The target was small ribosomal subunit protein bS6m from Propithecus coquereli.

Target sequence: MPRYELALILKAMQRPETAAALKRTIEALMDRGAVVRALENLGERALPYKMSVHSQRHSRGGYFLVDFYAPTTAVESMMEHLSRDIDVIRPNIIKHPLTQEVKECEGIVPVPLEEKLYSTKKKKK

Starting minibinder sequence: GDKERAKRLEEIVKERKKEVREKYPNAPKEKLELFDRLMEQLVDMIDFFEDESEIEKFLDILESQLQ

Modelled complex:
């Protein structure tokens, strides 16, 4: 199974609500066949720009990283699930940078945190 | 306060490590080590939980990866 990283920005909420949102996110991953590898709390931070999602404007969010293995087919389904979650400001799933690190045909550059959190698979701006 | 909570969390970690090894005696060592690491990461996130029982519930979810 390929290895992915979910960069998750949750709505600024009280601790019980934030924990519940993270927990249901992990459950949804595992329901889709994922194996969670690591969890990291990056803390509540100001967003680099105000984001409007689910009819609310946000200037702050709770930042998390989830490292997991999953079938390729689960990624799109998981993104759709997260996009409907009203407590999720921004989900972004990228292929983990270390998945192909053993191959030395090209330089390996770590993906900056900003790119993990805000990048999309769409064309650059 | 925080030191008393940290001590309770250490006890939770210690007990769960033992419990999962008894419950899943055939689990590969790599999966057990992964579970232990995830458990420590959850403890590092205690500030996002109301109490230690929420950590236990989260561990129950992650424990299913040992099956």
């Amino acid at each position: 199974m390929p290895r992915y990283e979910l960069a998750l920005i949750l709505k600024a909420m009280q601790r019980p609500e934030t924990a519940a949102a993270l927990k249901r996110t992990i459950e949804a991953l595992m329901d889709r066949g994922a194996v969670v590898r690591a969890l990291e709390n990056l803390g509540e931070r100001a967003l680099p720009y105000k984001m409007s999602v689910h009819s609310q404007r946000h200037s702050r969010g709770g930042y998390f990283l989830v490292d997991f293995y999953a079938p390729t087919t689960a990624v799109e389904s998981m993104m759709e699930h997260l996009s409907r979650d009203i407590d999720v400001i921004r989900p972004n799933i990228i292929k983990h940078p270390l998945t192909q690190e053993v191959k030395e045909c090209e330089g390996i550059v770590p993906v900056p945190l900003e790119e993990k959190l805000y990048s999309t698979k769409k064309k650059k701006k | 306060g925080d030191k008393e909570r940290a001590k309770r969390l250490e006890e939770i970690v210690k007990e769960r490590k033992k419990e999962v090894r008894e419950k899943y005696p055939n689990a590969p060592k790599e999966k057990l080590e992964l579970f232990d690491r995830l458990m420590e990461q959850l403890v590092d996130m205690i500030d996002f939980f109301e109490d230690e029982s929420e950590i236990e519930k989260f561990l129950d979810i992650l424990e299913s990866q040992l099956q």

All structures and mutational effects were computed, not determined by experiment.

The first design introduced L34E/F58D into the starting binder, where L34 lay against target R37 and F58 against target L22, K23 and I26. The pair was predicted to render the binder far less potent. No reliable binding pose emerged. Placing a carboxylate against the hydrophobic L22 and I26 was a plausible cause, although the mutations were not separated.

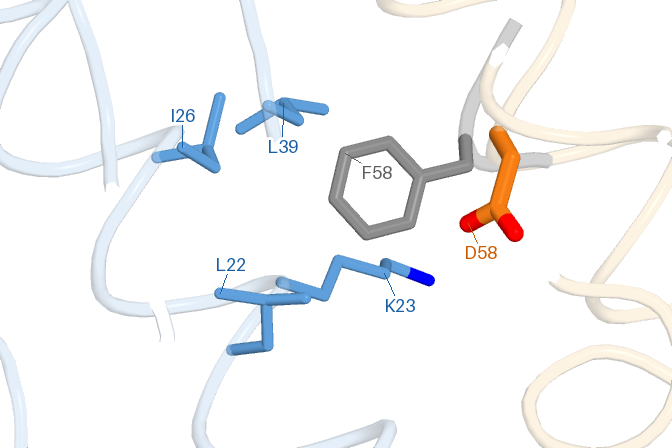
F58D, overlaid on the earlier pose, near target L22, K23, I26 and L39, with the old side chain gray, the new one orange and target residues blue. Only one of the repeated predictions is pictured each time, with dashes for its possible hydrogen bonds; the text counts only contacts that most of the models share.

R5L/F58P replaced the same phenylalanine along with R5, which sat near the like-charged target R15. Engineered into the starting binder, these mutations greatly loosened predicted binding. The complex could not be modelled with confidence. Proline probably disturbed helix 3 and removed aromatic packing, outweighing any relief of charge repulsion.

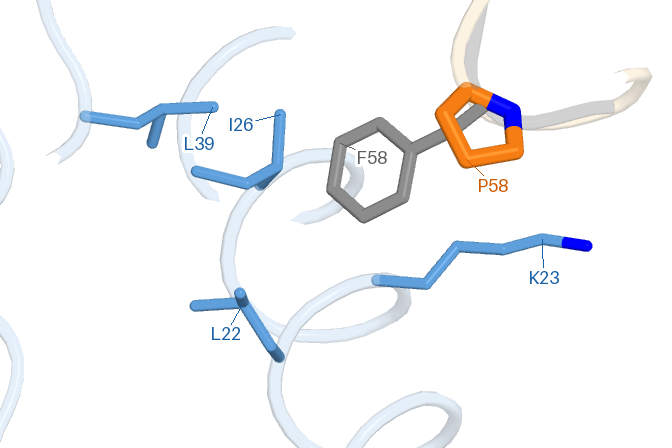
F58P, overlaid on the earlier pose, near target L22, K23, I26 and L39.

Q41L changed a helix 2 residue that contacted target A38 and L39 and hydrogen-bonded to the L39 backbone. It was flagged for a large predicted affinity loss. The binder had no well-defined placement, suggesting that a branched, nonpolar side chain was poorly suited beside the polar backbone of this target strand.

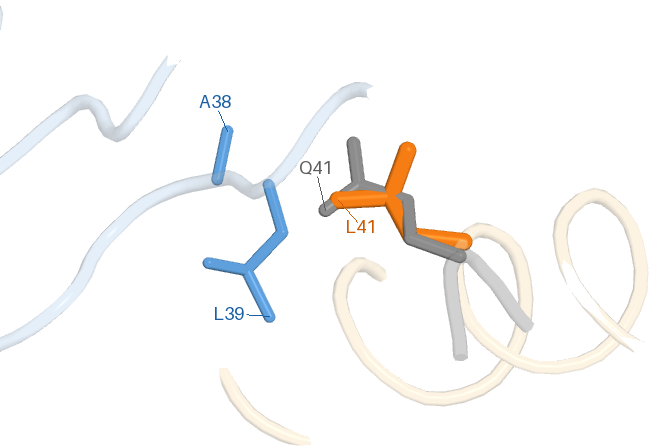
Q41L, overlaid on the earlier pose, beside target A38 and L39.

F49M/E50K altered the binder loop, where F49 touched target A19 and E50 touched target P16. With both mutations, the complex was expected to be much less stable. M49 still reached A19, but K50 made no lasting contact, and binder F48 lost target F64. A positive charge near target R15 may have been unfavorable.

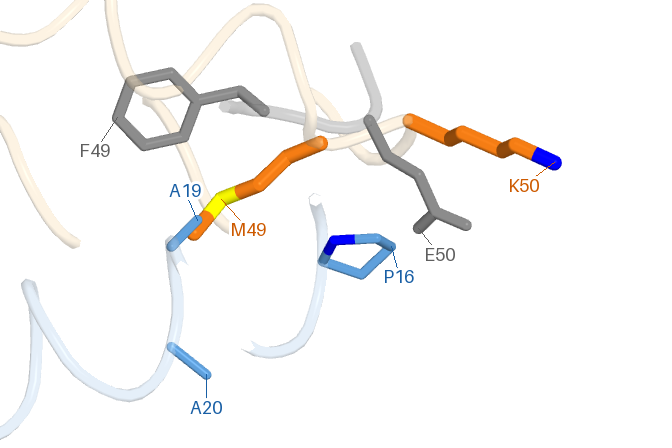
F49M/E50K near target P16, A19 and A20.

F49Y added a hydroxyl to the ring resting on target A19. In silico, affinity declined relative to the starting binder. Y49 kept that contact, but binder F48 shifted from target T18 and F64 toward R15, and binder E50 left target P16. The hydroxyl apparently unsettled the neighboring packing.

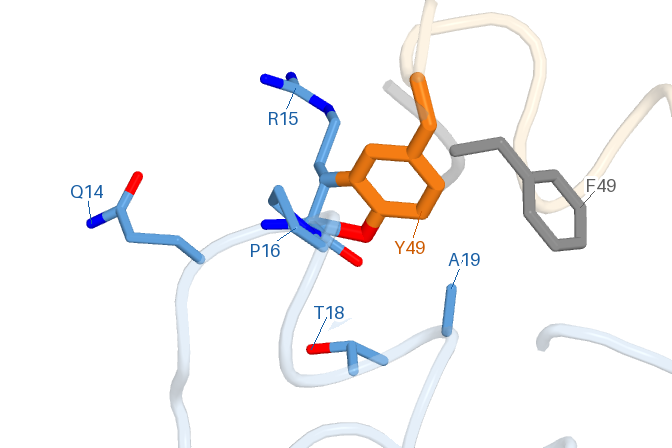
F49Y near target R15, P16, T18 and A19.

E54D shortened a helix 3 residue that had no persistent target contact. Engagement with the target was predicted to be enhanced, and the mutation was carried forward. D54 only grazed target P16 and A19, but binder E50, K57 and F58 gained target R15, K23 and A19, respectively, while some contacts with I26, M30 and L39 lapsed. The shorter side chain may have let this end of the helix settle closer.

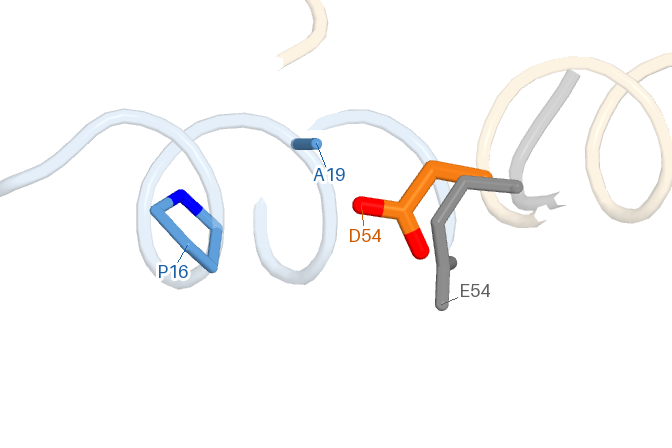
E54D near target P16 and A19.

L42M/E50Y was built on the E54D binder, in which L42 brushed target L39 and E50 contacted target R15 and P16. It rendered the binder far less potent by prediction. M42 remained marginal, and Y50 kept P16 but lost R15. The bulky ring may have fitted the loop poorly, though methionine could also have contributed.

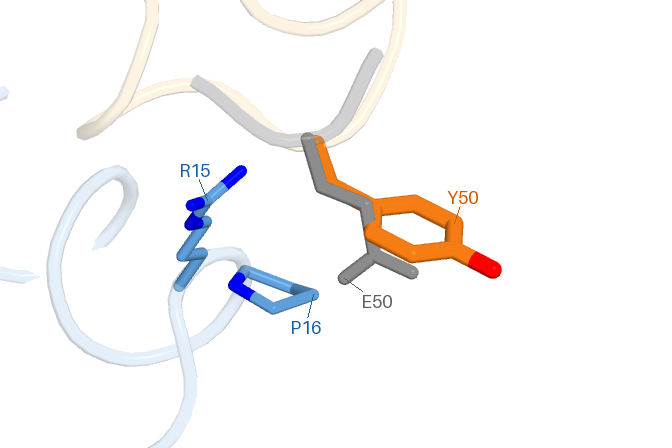
E50Y near target R15 and P16.

F48V reduced a helix 2 side chain that spanned target T18, A19, L22 and F64. Engineered into the best design so far, it loosened modelled binding. V48 touched target N41 and F64 but no longer reached the target helix, presumably being too small to bridge helix and sheet.

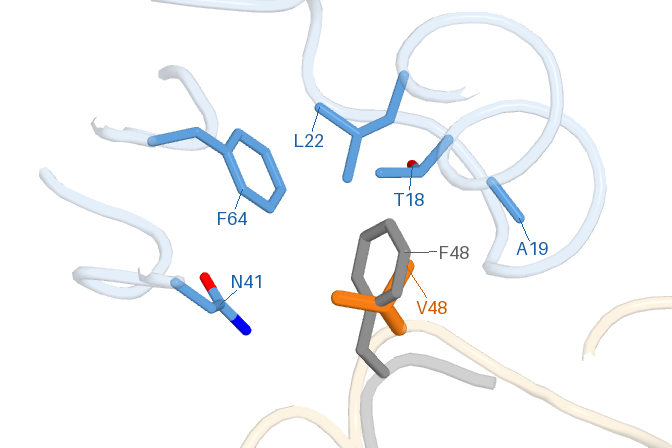
F48V among target T18, A19, L22, N41 and F64.

Q65E changed a helix 3 residue that packed against target M30, V35 and V36 and hydrogen-bonded to the V36 backbone. The calculations flagged a large affinity loss. No dependable pose was found. Glutamate has nearly the same shape as glutamine, so the likely causes were the added charge and the loss of the amide hydrogen-bond donor.

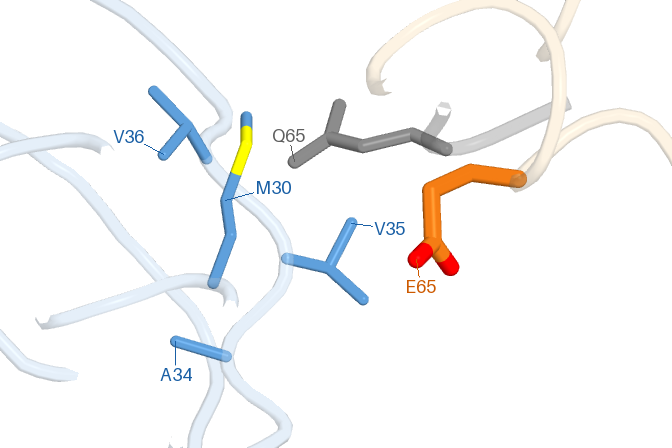
Q65E near target M30, A34, V35 and V36.

L34R/Q65M replaced that glutamine together with the leucine against target R37. Assuming both mutations, the modelled complex was far less stable. Its geometry was uncertain. Methionine could not supply the side-chain hydrogen bond, and the new arginine may have repelled R37, but their separate costs were unknown.

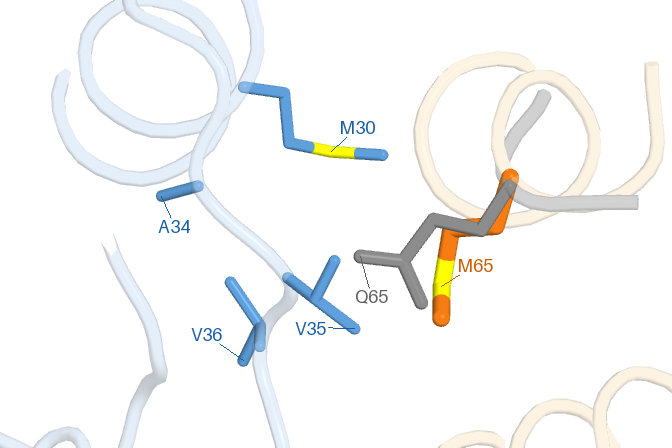
Q65M near target M30, A34, V35 and V36.

L62A truncated a helix 3 residue resting on target V36. Computed affinity fell far below that of the best design so far. A62 made no stable target contact, and the binder loop lost contacts with target R15 and A19. Although binder F58 and I61 regained target I26 and M30, this probably did not compensate for the gap left beside V36.

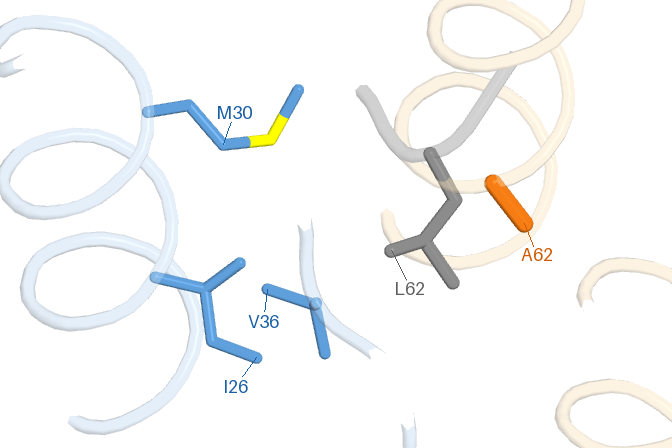
L62A near target I26, M30 and V36.

F48M/F49V replaced adjacent rings, F48 against target T18, A19, L22 and F64, and F49 against A19. Engagement was predicted to be severely impaired. No convincing pose remained, consistent with a need for aromatic bulk at the end of helix 2, although neither mutation was examined alone.

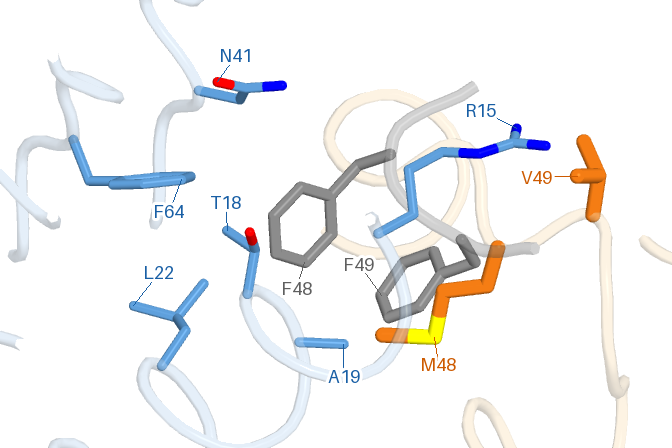
F48M/F49V, overlaid on the earlier pose, near target T18, A19, L22 and F64.

Q41R replaced the glutamine that touched target A38 and hydrogen-bonded to the target L39 backbone. It was predicted to render the binder more potent and was retained alongside E54D. R41 kept A38 but not the hydrogen bond, which was therefore dispensable. Binder M45 gained target L39 and E40, binder E50 formed a salt bridge with target R15, and binder F49 lost target A19. Unlike leucine, arginine offered a long chain with a polar tip, which may have suited this strand and its acidic E40.

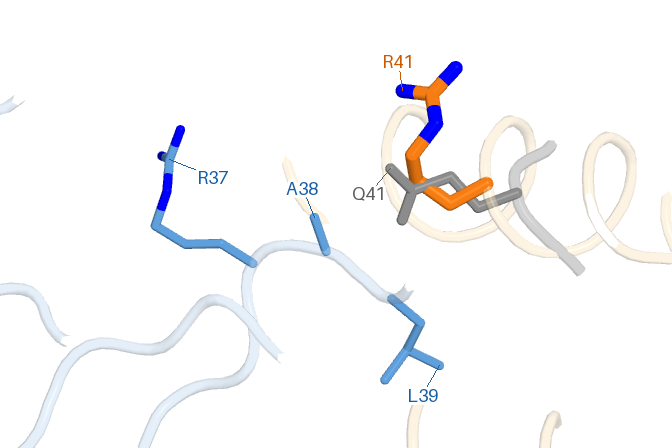
Q41R beside target R37, A38 and L39.

D2E/L62F changed D2 in helix 1, which had no consistent target contact, and L62, which lay on target V36. Engineered into the Q41R/E54D binder, the pair tightened predicted binding, and both were kept. E2 formed a salt bridge with target R15, while F62 covered target I26, M30 and V36. Longer reach and fuller hydrophobic packing could each have helped, so neither could be credited alone.

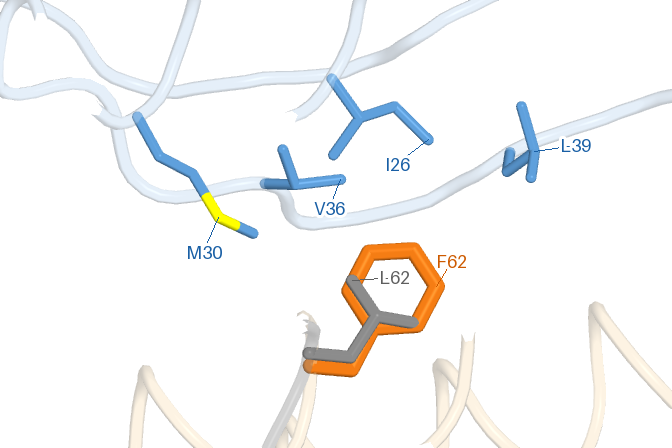
L62F near target I26, M30, V36 and L39.

F48D/F49Y changed F48, still against target T18, A19, L22 and F64, and F49, now only skimming target R15. The pair was flagged for a large predicted affinity loss. The binder could not be placed reliably. Aspartate probably introduced charge into a largely nonpolar site, and F49Y had already been unfavorable in the starting binder.

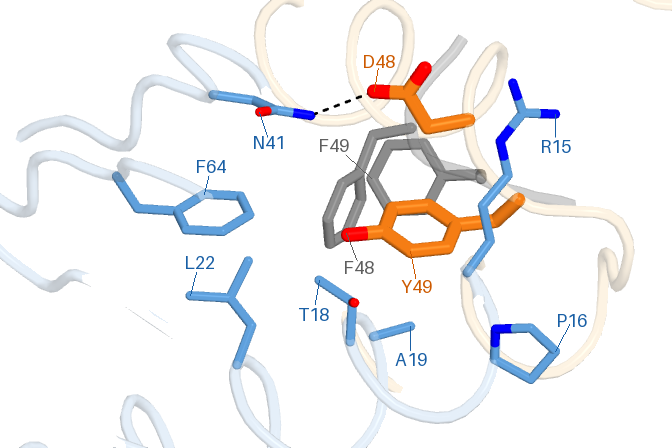
F48D/F49Y near target R15, T18, A19, L22 and F64.

F48V/F58M replaced the same F48 along with F58, which contacted target A19, L22, K23, I26 and L39. With these mutations, the complex was expected to be much less stable. V48 touched A19, L22, N41 and F64, but M58 retained only L22 and K23. A new salt bridge between binder R41 and target E40 did not compensate. The loss exceeded that of F48V alone in an earlier background, suggesting that the ring at 58 also mattered.

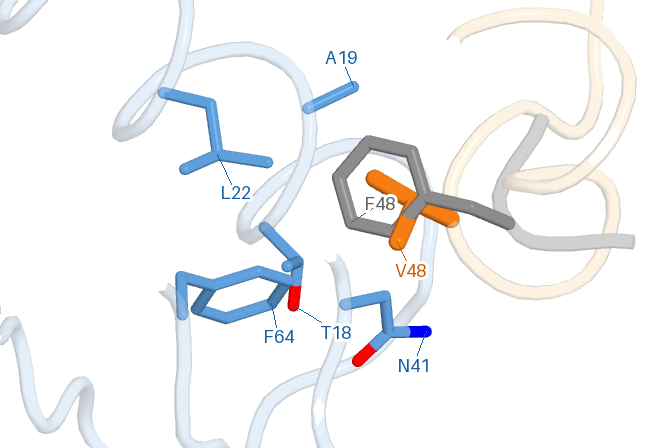
F48V near target T18, A19, L22, N41 and F64.

R5K/E50N changed R5, near the like-charged target R15, and E50, which touched target R15 and P16. In silico, affinity was on par with the best design so far, and neither mutation was adopted. K5 remained near R15, while N50 kept only P16. The acid at 50 thus seemed inessential here, perhaps because binder E2 could pair with R15.

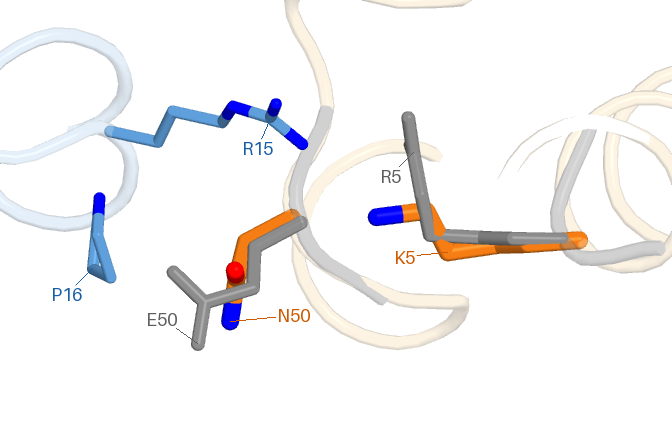
R5K/E50N near target R15 and P16.

The best design overall was D2E/Q41R/E54D/L62F, which had a confidently modelled interface and was predicted to bind far better than the starting binder.

Final sequence: GEKERAKRLEEIVKERKKEVREKYPNAPKEKLELFDRLMERLVDMIDFFEDESDIEKFLDIFESQLQ

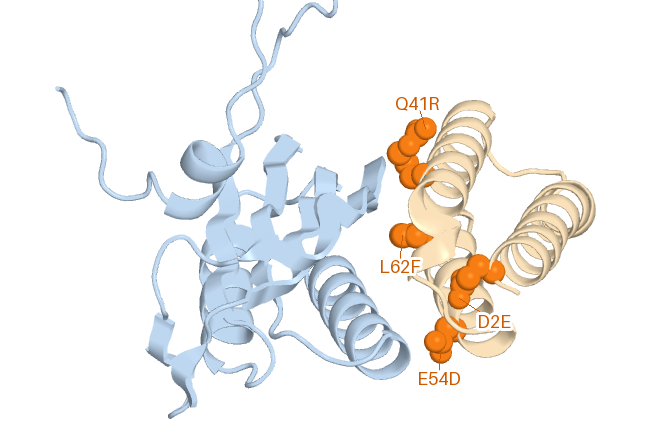
The final complex, with the target pale blue, the binder pale orange and side chains that differ from the start shown as orange spheres.

The predictions favored large hydrophobic side chains across the target's helix and adjoining sheet: binder F48 on T18, A19, L22 and F64, F58 on the patch around L22 and I26, and F62 on I26, M30 and V36. Along the target strand, they favored a neutral amide at binder position 65 to hydrogen-bond with V36, and arginine over glutamine or leucine at 41. Binder L34, L38, M45, K57 and I61 completed the interface, though none was varied alone. Near target R15, P16 and A19, the preferred binder had glutamate at 2, phenylalanine at 49, aspartate at 54 and either glutamate or asparagine at 50. The predictions disfavored shrinking the side chains at 48, 58 or 62 and replacing Q65, as well as designs with an acid at 48 or 58, proline at 58, charge at 34, or lysine or tyrosine at 50, although these last changes were seen only in paired mutations.